# Side chains at the interface of a minibinder and a putative Se/S carrier protein

The target was a putative Se/S carrier protein-like domain-containing protein from the Terrabacteria group.

Target sequence: MRKKREQLIITFSTTTEAMRMEKFCQGQDLPGRIIPLPSEISAGCGLAWKTDPDQKPVFLEKLRQAGIEWDSMIVLKI

Starting binder sequence: MSKDQEMKILLKKFKKRFARFKKERPGTPEDFYIKNRRLFREGVKKIAGDNEEVIGFYLRRFDTQFEDLLEDINE

Every structure and binding outcome here was computed, and none was measured by experiment.

## Helix 1 and the center of helix 3

Round 1 made the substitution K8I in helix 1, which diminished predicted binding relative to the starting design. The lysine had rested against the target's loop residues S42, C45 and G46, and the variant could not be placed reliably. A flexible side chain ending in an amine probably suited this loop better than a branched hydrocarbon.

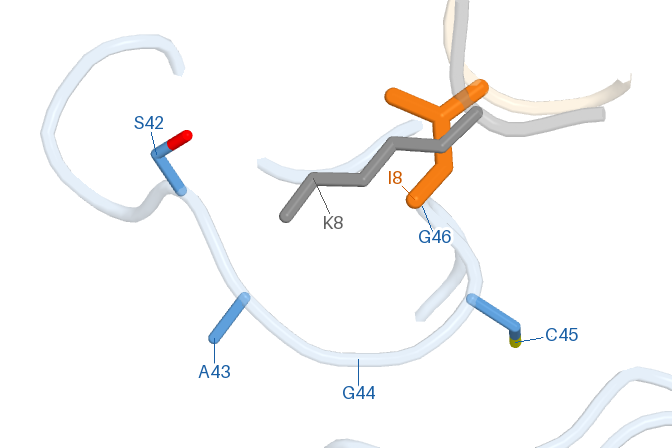
K8I beside target residues S42 to G46, with the old side chain gray, the new one orange and the target blue. Dashes in these pictures mark polar contacts in a single prediction; only those that persist from model to model count as bonds in the text.

In round 2, the F57L variant was predicted to be a far stronger binder, and it became the parent sequence, the best design so far and the base for further substitutions. From helix 3, leucine kept phenylalanine's contacts with target A18, M19, E22, I34 and L47, giving up T15. Binder V54, R60 and R61 gained packing, while D4 lost its hold on target T14 and T15. The smaller side chain may have let the helix settle better onto this largely hydrophobic patch.

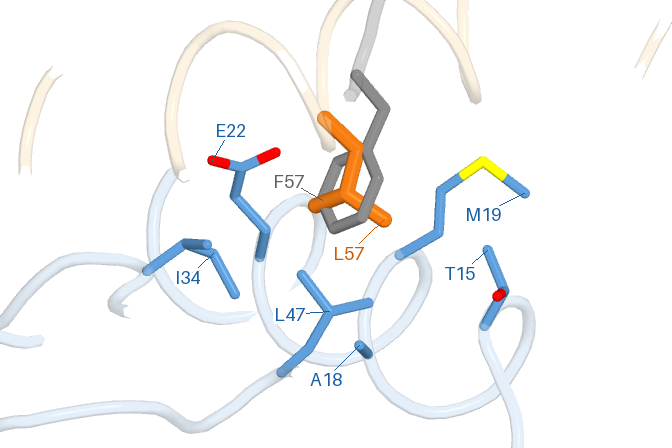
F57L among target residues T15, A18, M19, E22, I34 and L47.

Upon K8R and L11Y in round 3, the complex was predicted to form far less readily. Arginine only grazed target G44, as lysine had, while tyrosine kept the contact with target G46 and added a hydrogen bond to the C45 backbone. These contacts did not explain the loss, and neither substitution could be blamed alone.

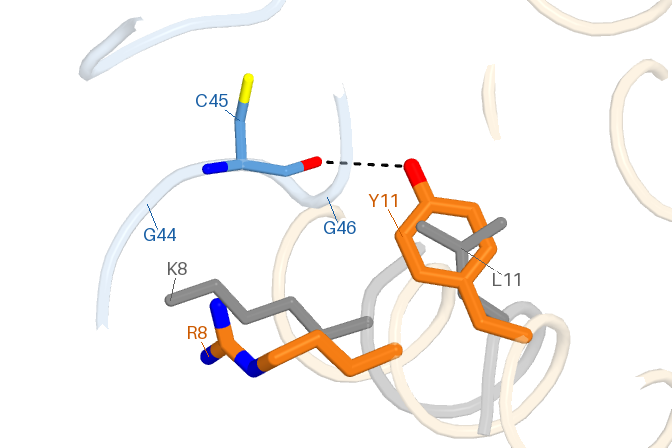
L11Y and K8R beside target residues G44, C45 and G46.

## Along the face of helix 3

With E67D in round 4, the binder's predicted affinity ranked far below that of the parent sequence. Glutamate had formed a salt bridge with target R33, and no dependable bound arrangement emerged for the variant. Aspartate carries the same charge on a shorter side chain, so reach may have mattered, at least in this parent sequence.

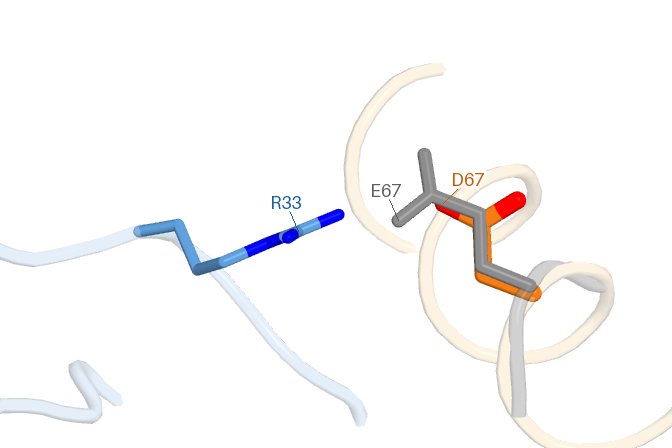
E67D near target R33, overlaid on the parent's pose.

Carrying R60I in round 5, the binder formed a far weaker modelled interaction. Arginine had lain against target E22 and paired with its charge, whereas the variant had no well-defined position on the target. Isoleucine offers a carboxylate no partner, a plausible reason for the drop.

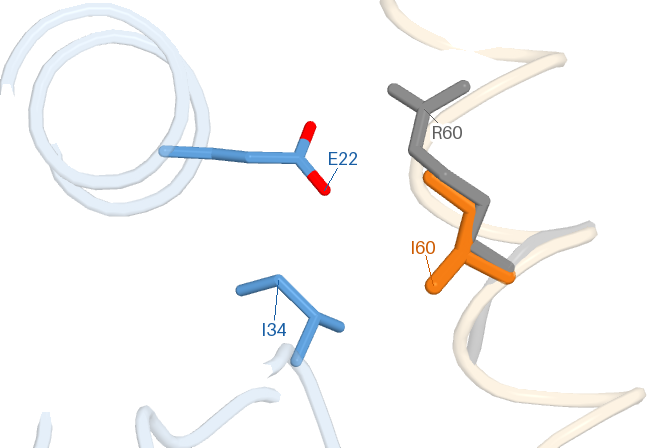
R60I near target E22 and I34, overlaid on the parent's pose.

What R61D did to predicted binding in round 6 was reduce it sharply. Arginine had touched target I34, P36 and L47 and hydrogen-bonded to the G46 backbone. Aspartate retained only P36 and L47. Holding a negative charge so close to nonpolar side chains was probably costly, and new contacts from helix 1 did not compensate.

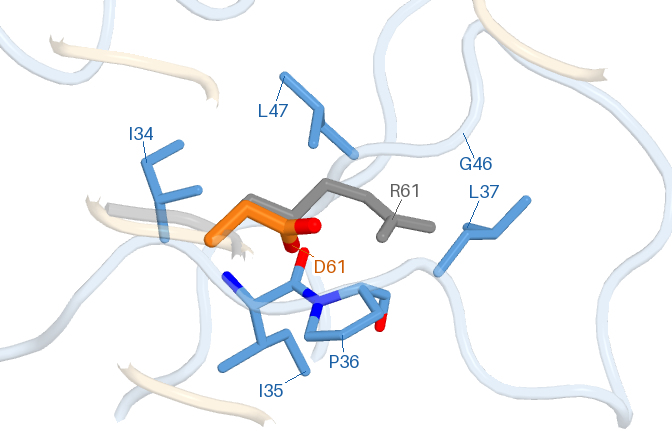
R61D beside target residues I34 to L37, G46 and L47.

Judged against the parent sequence, L57E in round 7 greatly diminished predicted binding. No reliable complex was obtained. Leucine had occupied the patch formed by target A18, M19, I34 and L47, where glutamate would presumably have had to shed water while facing the like charge of target E22.

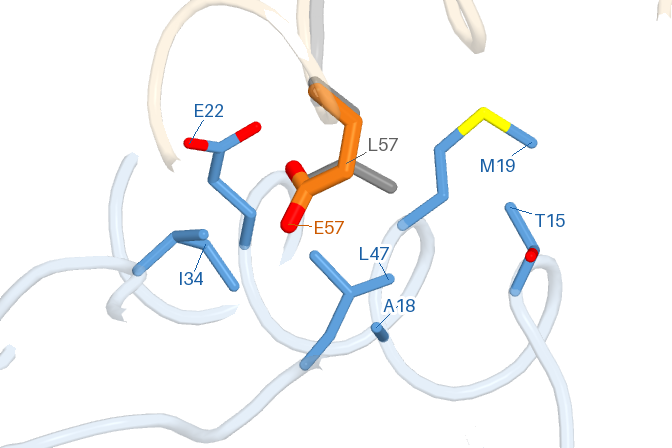
L57E among target T15, A18, M19, E22, I34 and L47, overlaid on the parent's pose.

## Toward the two ends of the binder

The E75H variant of round 8 was computed to be a much weaker binder. The binder's last residue had packed against target R2 and hydrogen-bonded to its backbone, while histidine lay against target M1 instead. Losing that hydrogen bond may have loosened the end of the chain.

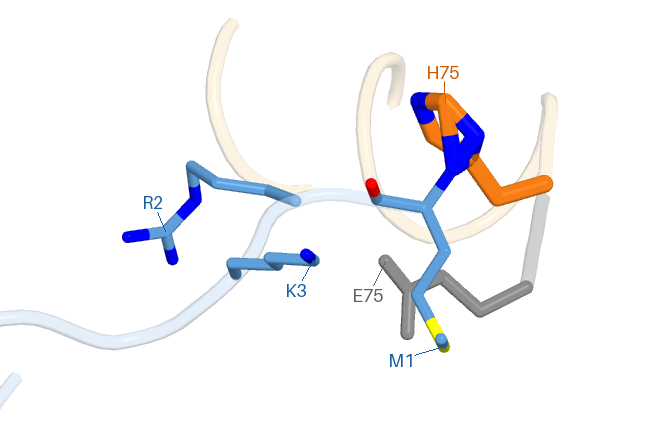
E75H beside target residues M1, R2 and K3.

Upon D4I in round 9, the complex was expected to form far less readily. This helix 1 aspartate had no persistent target contact in the parent sequence, and the variant's placement was uncertain, so the contacts gave no direct explanation. Its hydrogen bonds to target T15 in the starting design did suggest a site suited to a polar residue.

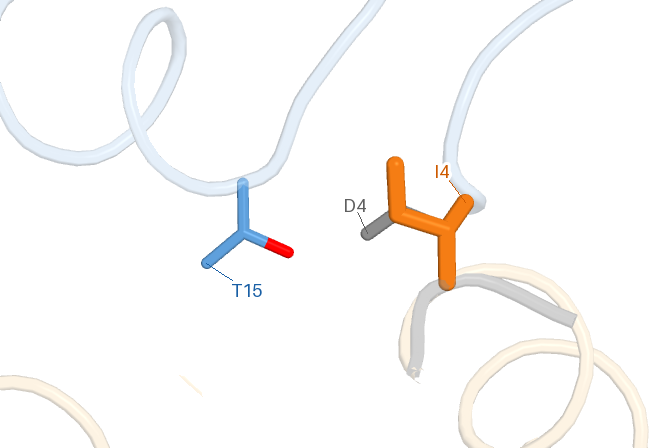
D4I near target T15, overlaid on the parent's pose.

With K8E in round 10, the binder fell far below the parent sequence in predicted affinity. Lysine had only brushed target G44, yet the variant found no convincing binding position. Together with K8I, this suggested that the backbone carbonyls of the target loop favored lysine's amine over an acid or a hydrocarbon.

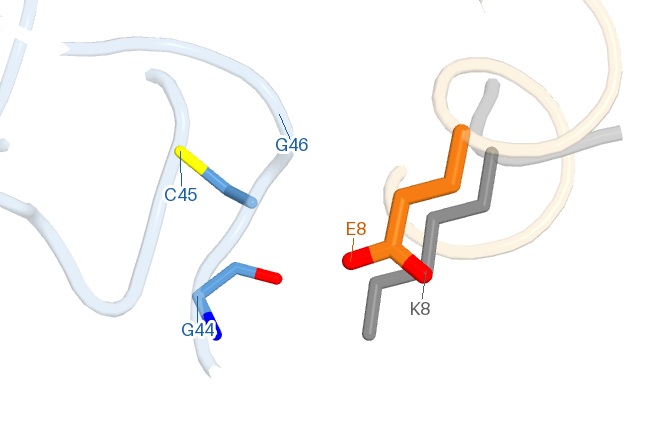
K8E near target G44, C45 and G46, overlaid on the parent's pose.

Carrying D68M in round 11, the binder formed a stronger predicted interaction, and this variant became the parent sequence. Aspartate, late in helix 3, had made no lasting contact, and methionine only lightly touched target P36. Nearby, binder T64 gained a hydrogen bond to target R33 and packing against P36, although binder E75 stopped packing against target R2. The benefit may therefore have been partly indirect, through the seating of the helix.

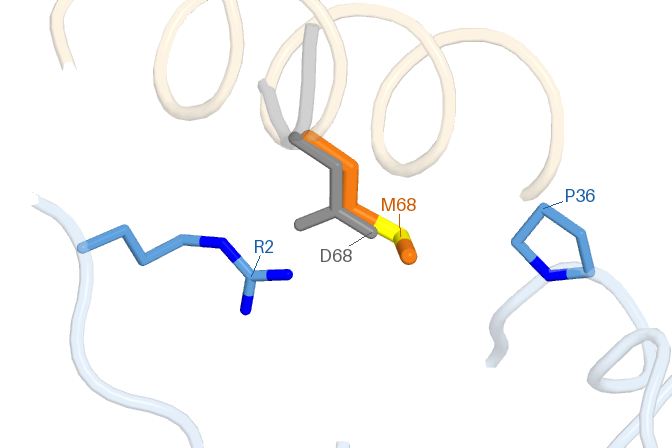
D68M with target residues R2 and P36.

## Facing the target's helix, strand and N-terminus

The effect of L57Y in round 12 was to reduce predicted binding severely. Leucine had fitted among target A18, M19, E22, I34 and L47, whereas the tyrosine variant could not be positioned with any certainty. Since phenylalanine had also fared worse than leucine, the site appeared to accommodate an aromatic ring poorly.

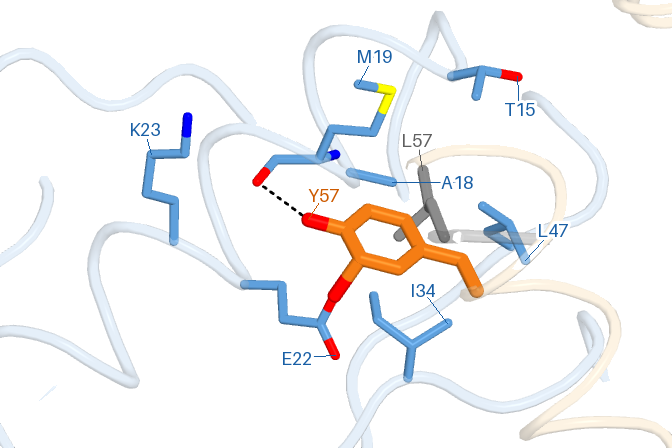
L57Y among target residues T15, A18, M19, E22, K23, I34 and L47.

Round 13 combined E53H and Q65H, which conferred much poorer predicted binding. Binder E53 had formed a salt bridge with target K23, and binder Q65 had leaned on target P36. The variant yielded no trustworthy complex. A mostly neutral histidine would not replace the charge pair, but the effects of the two substitutions could not be separated.

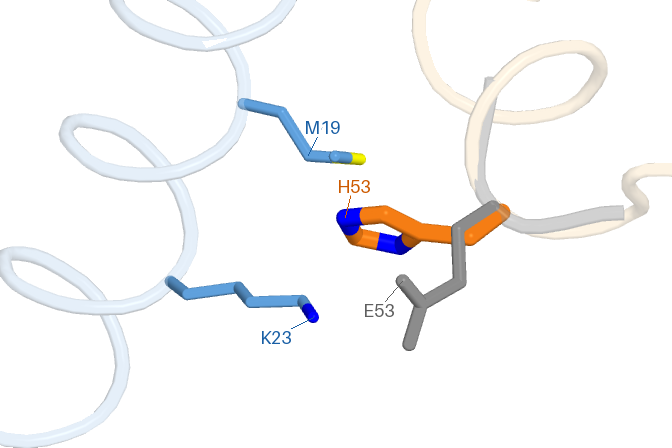
E53H near target M19 and K23, overlaid on the parent's pose.

In round 14, the variant with Y58M and E67D was modelled as a far weaker binder. Tyrosine had hydrogen-bonded to target T15 and packed against T15 and L47, while glutamate had paired with target R33. The variant had no settled binding mode. Removing the hydroxyl or shortening the acid could have contributed, and E67D alone had already been damaging in round 4.

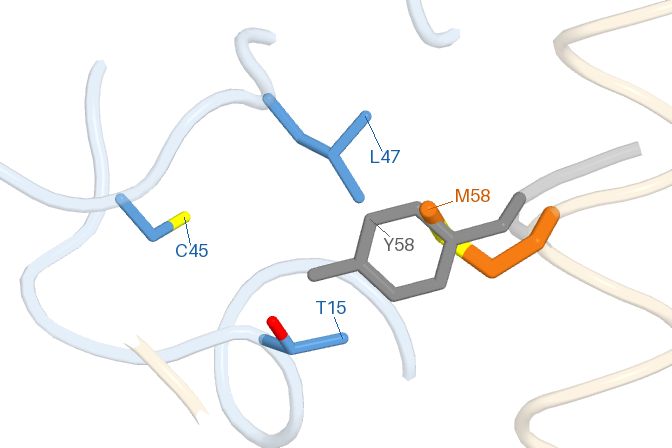
Y58M beside target residues T15, C45 and L47.

Upon R61A and E75N in round 15, the complex was predicted to form more readily, and both substitutions entered the parent sequence. Alanine gave up arginine's contacts with target G46 and L47 and sat against I34, I35 and P36 on the target's strand. Asparagine kept the contact with target M1, added a backbone-to-backbone hydrogen bond to it, and reached R2.

Elsewhere, binder K8 gained a hydrogen bond to the target's S42 backbone and packing against C45 and G46. Binder T64 lost its packing against target P36, and binder E71 its salt bridge with target R2. A small nonpolar residue at position 61 may have allowed a closer fit, but neither substitution was tested alone.

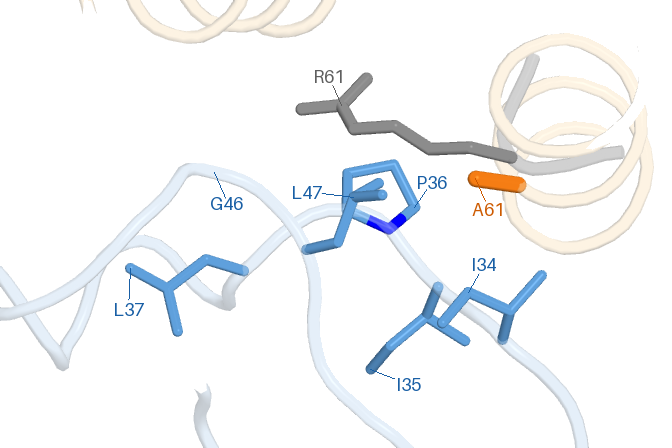
R61A beside target residues I34 to L37, G46 and L47.

With Y58E and Q65H in round 16, the binder was expected to rank far below the parent sequence. Tyrosine had covered target T15 and L47, glutamine had met target P36, and the variant could not be reliably placed. A carboxylate beside L47 was plausibly unfavorable, but Q65H had also been part of the loss in round 13, so the cause remained open.

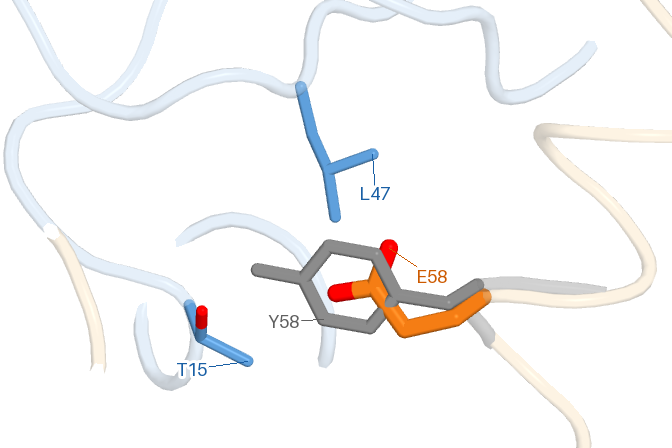
Y58E near target T15 and L47, overlaid on the parent's pose.

## Helix 3 and the loop before it

Carrying R60F in round 17, the binder made a weaker computed interaction than the parent sequence. Phenylalanine still lay against target E22 but could not form the salt bridge. Binder L11 and K15 gained contacts, while K8, T64 and N75 each lost some. As with R60I, the result suggested that nonpolar bulk could not stand in for the positive charge.

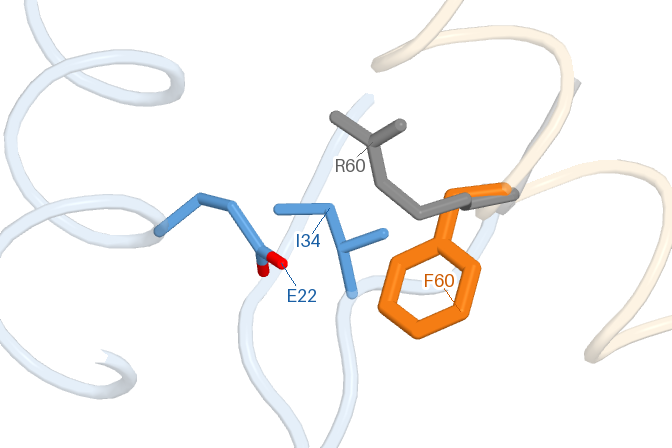
R60F beside target residues E22 and I34.

What D50N and Y58M did to predicted binding in round 18 was essentially nothing, and the parent sequence was retained. Loop position 50 made no regular target contact with either side chain. Methionine lost tyrosine's hydrogen bond and packing with target T15 but kept L47, which binder L11 now also touched. The hydroxyl therefore seemed dispensable in this background.

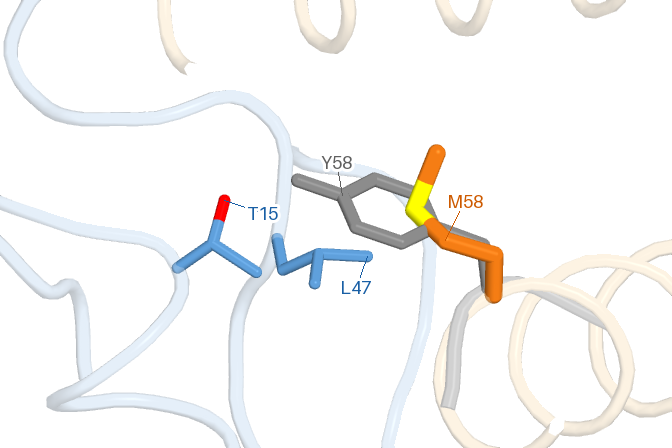
Y58M beside target residues T15 and L47.

Judged against the parent sequence, V54P and E67D in round 19 conferred no clear change in predicted binding, and neither was kept. Proline only skimmed target T15 and M19, where valine had packed, and aspartate preserved the salt bridge with target R33. The contrast with round 4 suggested that the cost of the shorter acid depended on the surrounding sequence.

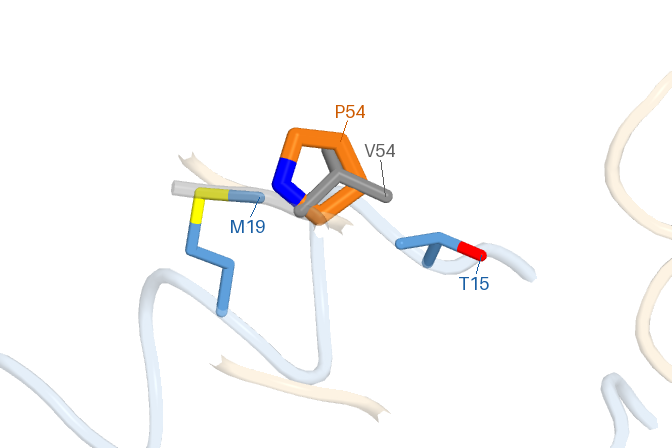
V54P beside target residues T15 and M19.

## The whole interface

The best design came from round 15. It carried F57L, R61A, D68M and E75N, had a confidently modelled interface, and was predicted to bind far better than the starting design.

Final binder sequence: MSKDQEMKILLKKFKKRFARFKKERPGTPEDFYIKNRRLFREGVKKIAGDNEEVIGLYLRAFDTQFEMLLEDINN

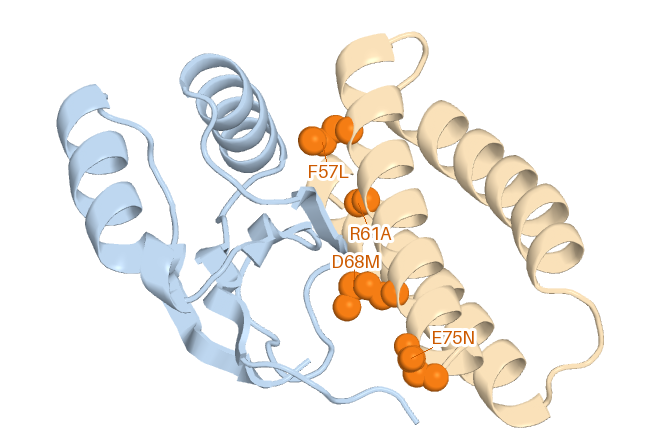
The final complex, with the target pale blue, the binder pale orange and the side chains that differ from the start as orange spheres.

The predictions favored an interface carried mainly by helix 3, with leucine at binder position 57 filling the patch around target A18, M19, I34 and L47. Aromatic or acidic residues there fared far worse. Beside it, they favored arginine at 60 to pair with target E22, and a side chain at 58 able to cover target L47, either tyrosine or, in one background, methionine. Further along, they favored alanine at 61 against the target's strand together with asparagine at 75 against its N-terminus, and methionine over aspartate at 68. Glutamate at 67 was a more dependable partner for target R33 than aspartate.

On helix 1, the predictions favored keeping aspartate at 4 near target T15 and lysine at 8 against the target loop from S42 to G46. They disfavored isoleucine at either position, acids at 8 or 61, nonpolar replacements at 60 and histidine at 75. Binder L11, E53 and Q65 were changed only in pairs that lost predicted affinity, so keeping them was the cautious choice.